Designing a minibinder against a Clostridiaceae HD family phosphohydrolase

The binder covers a mostly helical surface near the N terminus of an HD family phosphohydrolase from Clostridiaceae. A stripe of aliphatic and aromatic side chains runs along this surface, bordered by lysines and arginines, and leads into a short loop and further helical segments.

Target sequence: MPLKLESKVNFMLYRIKQFFRGIFVCVPPESGILIKRYLNKKEYDLFMKLPPYERAHALNTAFTVQGFGDIDNKEIIVKAALLHDIGKVGSGIGIFGKSILVLTDKFFPDFSHKLSQKIDMFKIYYKHPEIGAKLLESIGTDKKVILLVENHHSNKYIKGIEYLKKADSLN

Starting binder, 85 residues: SWNSPEGREFLKDNILQQAEEAVEEYKEELKEEGLLGNYEEKVKDFRRLVLKEMHEFLREMLKNNPSLLEFIDEVFDKEFAKVDQ

Co-folded model of the target and the binder:
Amino acid sequence: MPLKLESKVNFMLYRIKQFFRGIFVCVPPESGILIKRYLNKKEYDLFMKLPPYERAHALNTAFTVQGFGDIDNKEIIVKAALLHDIGKVGSGIGIFGKSILVLTDKFFPDFSHKLSQKIDMFKIYYKHPEIGAKLLESIGTDKKVILLVENHHSNKYIKGIEYLKKADSLN
Amino acid sequence: SWNSPEGREFLKDNILQQAEEAVEEYKEELKEEGLLGNYEEKVKDFRRLVLKEMHEFLREMLKNNPSLLEFIDEVFDKEFAKVDQ
């Protein structure tokens, strides 16, 4: 095995080990049944692309909604809680990554349109409801769930959104 | 607890997903580097390496939980059998 490839393999193994350390610290063990009950395969695959901290937040929000008493459309709201931050997929770009992308935009303007979607990490942070809604629409998620995800930081009333907002604020 | 059926299934799903994502990343590295000779054997060997390393790591993390150790041993035995087919 070439030394460059061996180094990349060692880094892949290191990341896997760190992933499992994070899971045992951050993620409740009951999470498997909640996810399997409410997410189809495409939704599950997207959810698993969230950073571990964001997955833990989504799971705890969903458990909080599940713990509310009798509420209308509870299953829709639990599913929306699991998926509400899905627009944060890929938001782990650090300060150095942002600086590199800004410099690339300045010196390579032909790539500016492509890079603005990738380097707008703080825009993704503020726009994740809209980004998440588009991701879920692209995989055919129930429109009631998409509306809740899209509006979970807005003032627009969607039936049941008060429970999602309350659960989100508690986590 | 992780010993519940729910905890065990979630752990299993993450084992399978991490192995598959690593294998797919390795395939992309082989293609990017133009290292396509014996591709199927290289991918098979890498999958075995990932499963071995992950299994050893998880056994150390879970050494004080014999019931869960038995569960993950069963998961990895099944995955190793698939690689050898």

Binder helices 1 and 2 lie along the stripe. At one end, the binder's N-terminal residues meet the target loop around Pro29; at the other, binder glutamates face target Lys4 and Lys8. Each mutant is made from the working design, the best one so far, and compared with it. All structures here are computed, and every gain, loss or neutral effect is likewise an estimate rather than a measurement.

L11N+E53Q is a far poorer predicted binder than the starting design. Binder Leu11 originally rests against target Phe20 and Phe24, while Glu53 touches target Leu13 and forms a salt bridge with Lys17. The mutant cannot be placed reliably on the target. A polar amide in an aromatic patch and the loss of a charge pair could each be costly, and their effects cannot be separated here.

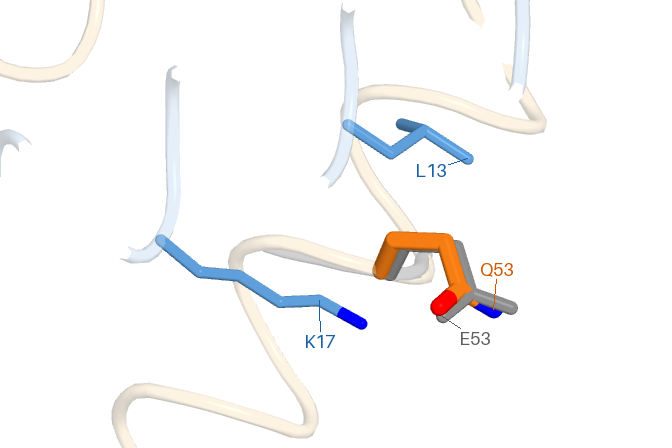
E53Q overlaid on the earlier pose near target Leu13 and Lys17, with the old side chain gray, the new one orange and target residues blue. Each close-up shows one of several predicted models, with close polar atoms joined by dashes; a bond that most other predictions lack is treated as absent in the text.

W2I+E29Y is expected to reduce affinity. Binder Trp2 covers target Ile23, Phe24 and Pro29, and binder Glu29 pairs with target Lys8. The mutant's binding geometry is uncertain, but isoleucine offers less surface than tryptophan and tyrosine lacks the negative charge, so either could contribute.

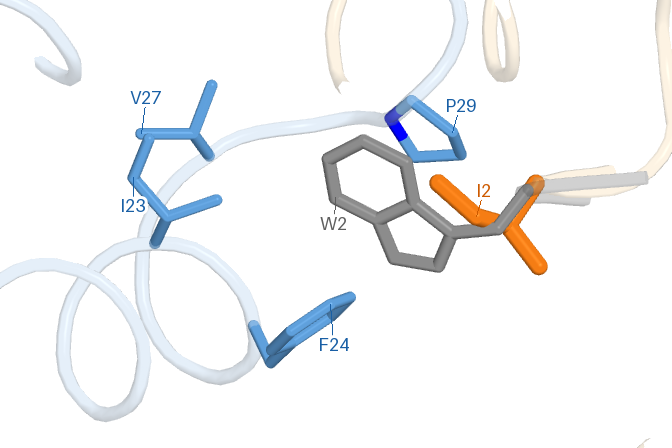
W2I overlaid on the earlier pose, beside target Ile23, Phe24, Val27 and Pro29.

W2V alone is computed to be unfavorable. Again no dependable pose emerges, though this time the cost belongs to one position. A small valine probably cannot span target Ile23, Phe24 and Pro29 as the indole ring does, and nothing is added to compensate.

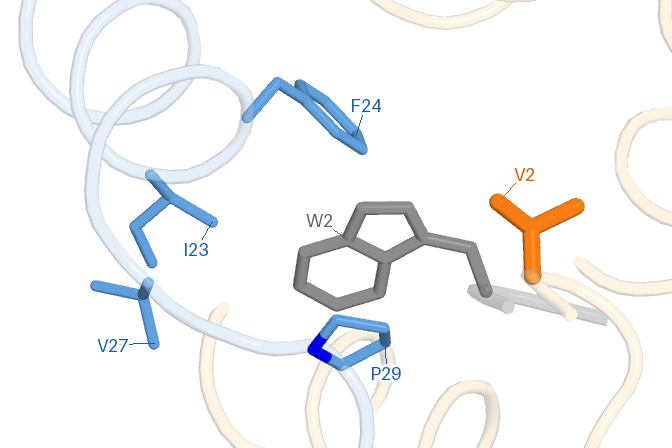
W2V superimposed on the earlier pose, with target Ile23, Phe24, Val27 and Pro29.

I15M+E29Y is expected to be a weaker binder. It replaces the branched isoleucine lying against target Phe20 with a flexible methionine and removes the charged partner of target Lys8. The new contacts cannot be assigned with confidence. Both mutants carrying E29Y lose ground, which casts suspicion on it without isolating it.

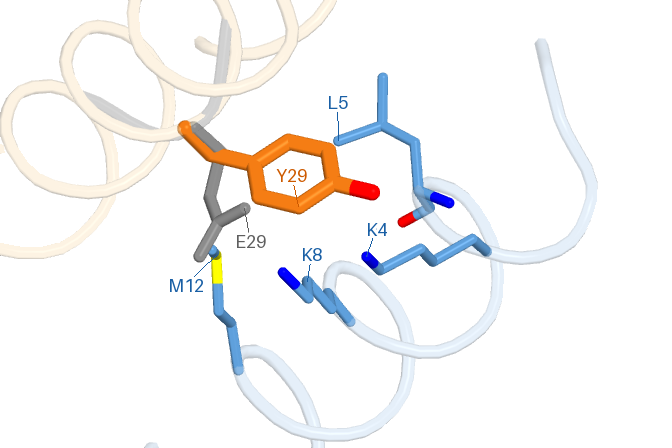
E29Y placed on the earlier pose, among target Lys4, Leu5, Lys8 and Met12.

E33A leaves predicted affinity essentially unchanged. Binder Glu33, at the end of helix 1, forms salt bridges with target Lys4 and Lys8, whereas alanine makes no lasting contact. These charge pairs seem to add little in this design, perhaps because water competes for them at the rim of the interface.

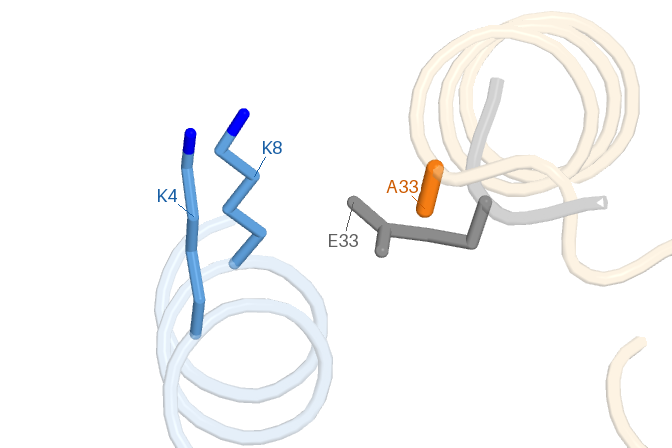
E33A with target Lys4 and Lys8.

W2I+G7Y is computed to be neutral. Ile2 retains target Pro29 but gives up Ile23 and Phe24. Tyr7, in helix 1, leans on the same proline, which glycine only grazed, and binder Phe10 trades target Ser31 for Ile23. The new packing may offset the loss of tryptophan, but the pair is not kept.

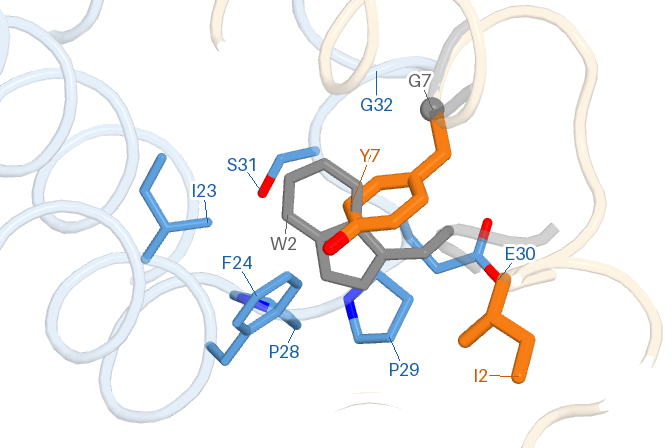
G7Y and W2I near target Ile23, Phe24 and Pro29, with the old binder overlaid on the new pose.

F46I makes little difference to predicted binding. In helix 2, binder Phe46 contacts target Val9 and Met12, while isoleucine reaches only Val9. A smaller hydrophobic side chain appears sufficient on this part of the stripe.

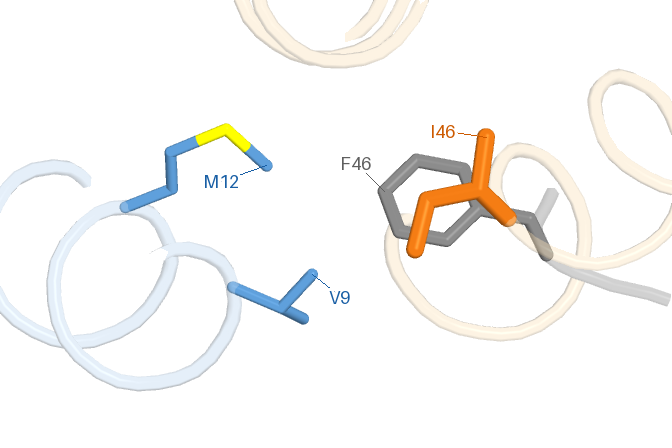
F46I beside target Val9 and Met12.

D13E+E33W is expected to bind about as well as the working design, which is still the starting sequence. Either acid at binder position 13 merely brushes target Tyr44. Trp33 exchanges the salt bridges for packing against target Pro2 and Lys4, and binder Glu29 picks up target Leu5, apparently an even trade.

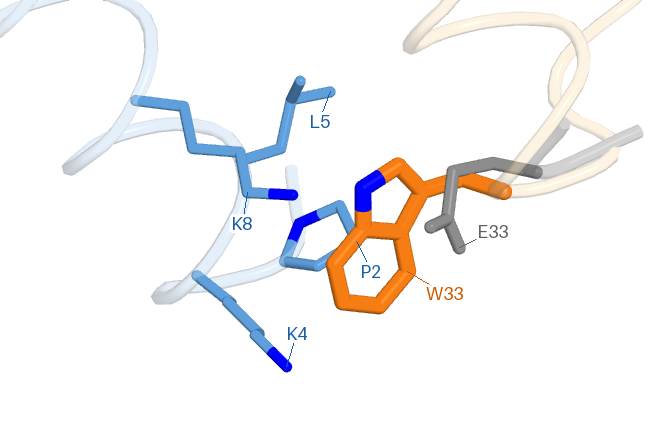
E33W among target Pro2, Lys4, Leu5 and Lys8.

G7N+E33L is a better predicted binder and becomes the working design. Where glycine had no side chain to offer, Asn7 contacts target Glu30 and hydrogen bonds to the backbone of Ser31 and Gly32. Leu33 lies against target Lys4 and Leu5. Elsewhere, binder Gln17 gains hydrogen bonds to target Arg55 and the Met48 backbone, although binder Asn14 and Leu58 lose target Phe20 and Phe24, respectively. An amide anchoring the target backbone is an attractive explanation, but neither substitution is tested alone.

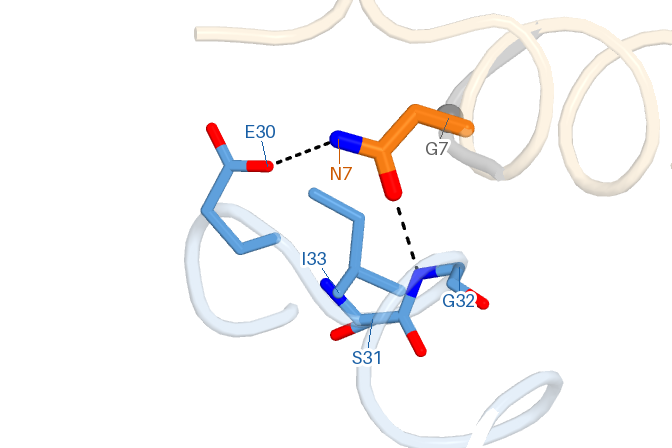
G7N with target Glu30, Ser31, Gly32 and Ile33, the old binder superimposed on the new pose.

I15S is computed to be strongly unfavorable. Binder Ile15 sits against target Phe20 in the middle of the interface, and with serine the complex has no trustworthy arrangement. A small hydroxyl side chain probably leaves the ring poorly covered and may also weaken the binder's helix.

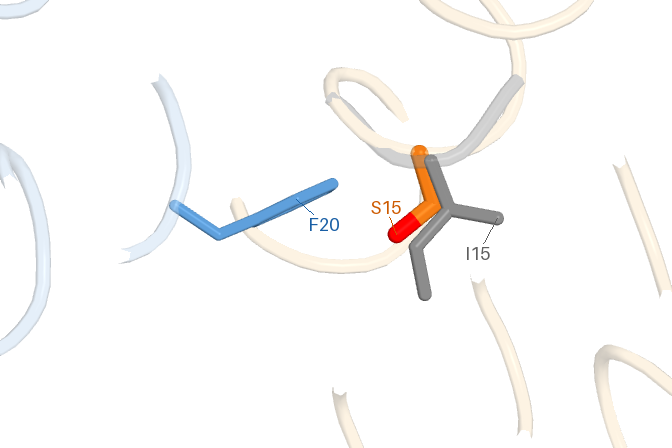
I15S next to target Phe20.

L33E+N64D is expected to enhance affinity greatly, and both substitutions are carried forward. The restored Glu33 forms a salt bridge with target Lys4 in place of leucine's packing. Binder position 64, in a loop, has no persistent target contact before or after. Binder Phe10 gains target Tyr44, and Leu58 recovers target Phe24. Extra negative charge may suit this basic surface, but since E33A was neutral earlier, the contacts do not fully explain so large a gain.

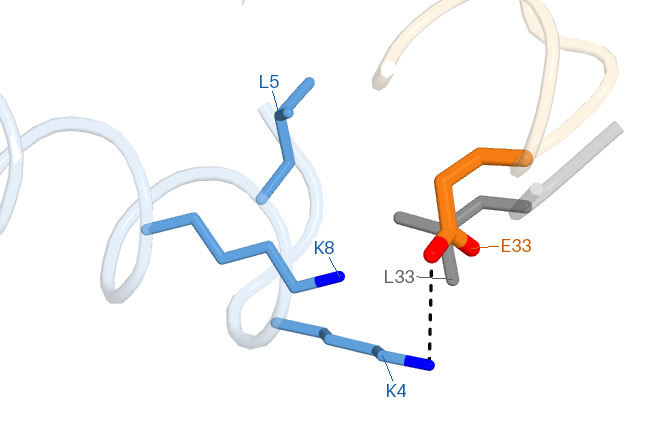
L33E with target Lys4, Leu5 and Lys8.

F10I yields a much poorer predicted binder. In the working design, binder Phe10 reaches from helix 1 to target Ser31, Ile35, Tyr44, Met48 and Leu59. Isoleucine keeps only Tyr44, and nearby binder Asn7 loses the hydrogen bond it now makes to the backbone of target Ile33. Hydrophobicity alone seems insufficient here: the pocket appears to need the length and flat face of the ring.

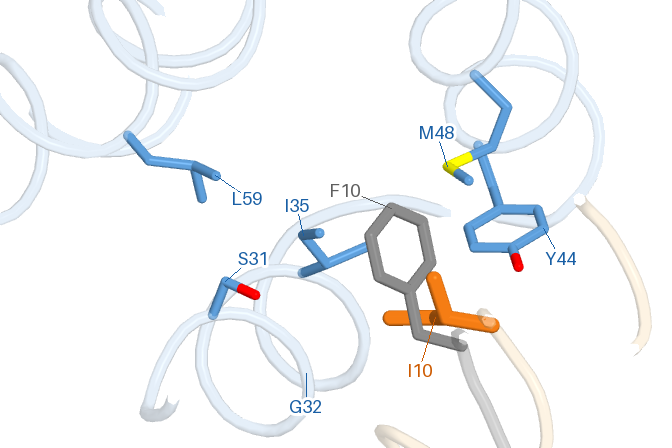
F10I amid target Ser31, Ile35, Tyr44, Met48 and Leu59.

E6K+E33R is expected to reduce affinity sharply. Binder Glu6 lies against target Gly32, Ile33 and Lys36, of which lysine retains only Ile33. Arg33 hydrogen bonds to the backbone of target Leu3 and touches Leu5, but the Lys4 salt bridge disappears. Both substitutions put positive charge near target lysines, so repulsion is a plausible cause, with the share of each unknown.

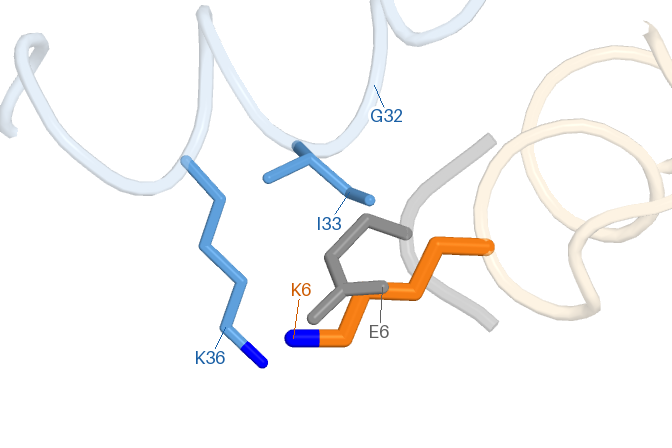
E6K beside target Gly32, Ile33 and Lys36.

S1K+Q17N is expected to be a far weaker binder. The binder's first residue only skims the target as either serine or lysine. Asn17, one methylene shorter than glutamine, loses the hydrogen bonds to target Arg55 and the Met48 backbone, and binder Asn7 and Phe10 also shed contacts. Lost reach may be responsible, though the added positive charge could matter too.

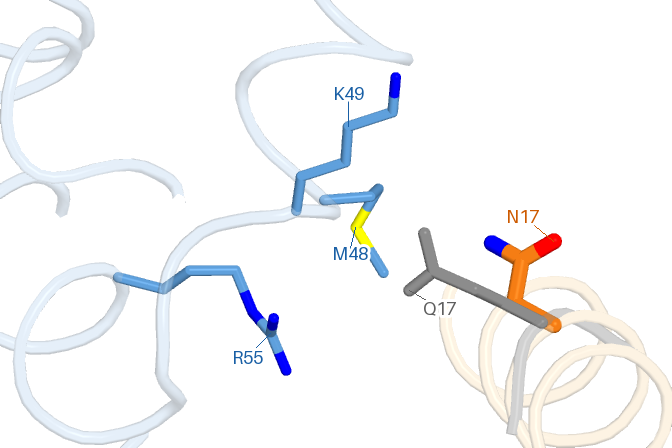
Q17N near target Met48, Lys49 and Arg55.

With E6D+E29V, predicted affinity falls. Asp6 keeps the same target neighbors as glutamate: Gly32, Ile33 and Lys36. Val29 touches target Lys8 and Met12 but cannot form the salt bridge to Lys8. That lost pairing is the most visible explanation and agrees with the E29Y mutants, although the shorter acid may carry its own cost.

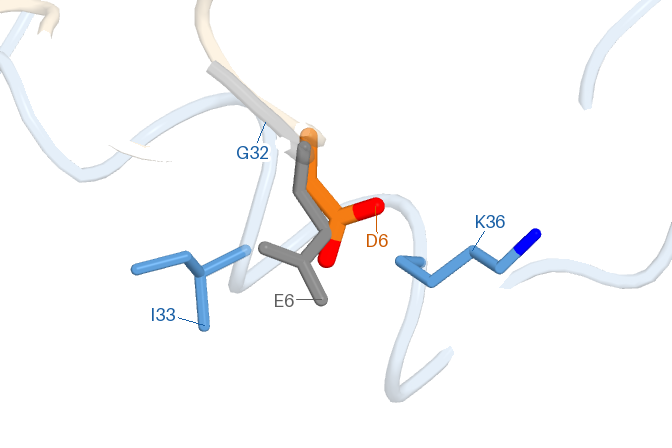
E6D with target Gly32, Ile33 and Lys36.

E6D+M61F is also computed to be unfavorable. Asp6 again preserves its contacts. In helix 2, Phe61 keeps target Arg21 and Phe24 but loses methionine's contact with Phe20, and binder Leu58 slips off Phe24. A rigid ring may fit here less well than a flexible chain, but E6D, shared with the previous mutant, remains a possible cause.

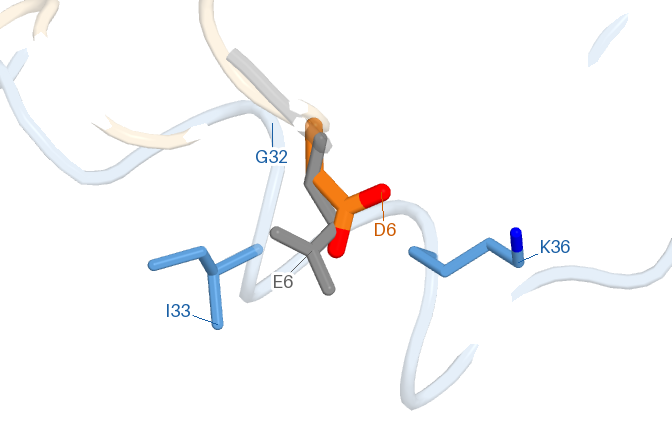
E6D in this mutant, alongside target Gly32, Ile33 and Lys36.

N14D is expected to be a stronger binder and joins the working design. Binder Asn14, in helix 1, touches target Phe19 and Ile23; aspartate lies against Phe19 and Phe20 and forms a salt bridge with target Arg55. Binder Leu49 gains target Leu13, while some packing near the binder's N terminus is lost. Because the two side chains are nearly the same size, the new charge pair is the likely benefit.

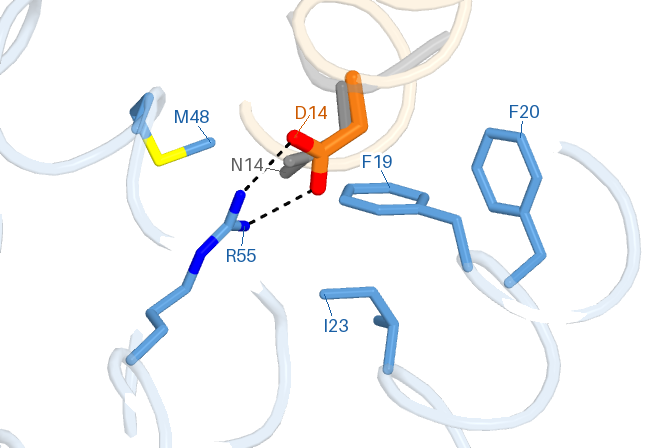
N14D among target Phe19, Phe20, Ile23, Met48 and Arg55.

Q18I+L62Q is a far poorer predicted binder. Ile18 keeps target Phe19 and Phe20 and adds Ile16 and Ile95, but binder Glu25 loses its salt bridge with target Arg15 and meets Phe96 and Lys98. Gln62 still touches target Phe24, now with a polar side chain. Either the rearrangement along helix 1 or the amide beside an aromatic ring could outweigh the added packing.

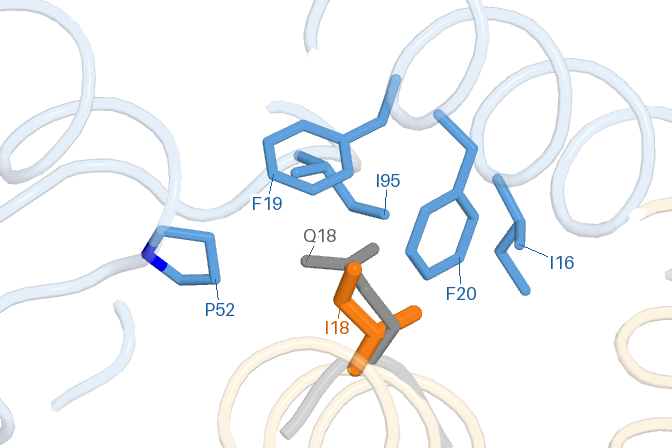
Q18I with target Ile16, Phe19, Phe20 and Ile95, the old binder overlaid on the new pose.

The best design overall is G7N+N14D+N64D, with position 33 back at its original glutamate. It is a far better predicted binder than the start, and its interface is modelled with confidence.

Final sequence: SWNSPENREFLKDDILQQAEEAVEEYKEELKEEGLLGNYEEKVKDFRRLVLKEMHEFLREMLKDNPSLLEFIDEVFDKEFAKVDQ

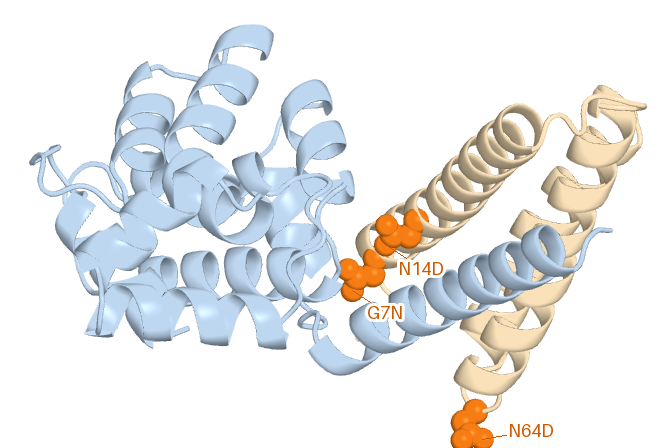
The final complex, with the target pale blue, the binder pale orange and the side chains that differ from the start as orange spheres.

Against this target, the predictions favor a hydrophobic center, with binder Leu11, Ile15, Met54, Leu58, Met61 and Leu62 covering the patch around target Phe20 and Phe24. They also favor large aromatics at binder positions 2 and 10, the latter reaching target Ile35 and Tyr44. Single substitutions support Trp2, Phe10 and Ile15 directly; the case for the others rests on paired substitutions or contacts alone. Binder position 46 tolerates a smaller hydrophobic residue.

Around that center, the predictions favor acids facing the target's basic residues, most clearly binder Asp14 opposite target Arg55. With less certainty, they favor glutamate at binder positions 6, 25, 29 and 53, aspartate at 64, and amides able to reach the target backbone at 7 and perhaps 17, although the Gln17 hydrogen bonds do not persist in the final model. Binder position 33 is more permissive, with glutamate in the best design. The changes to avoid are polar side chains on the aromatic patch, uncompensated shrinking of Trp2 or Phe10, and positive charge beside the target's lysines.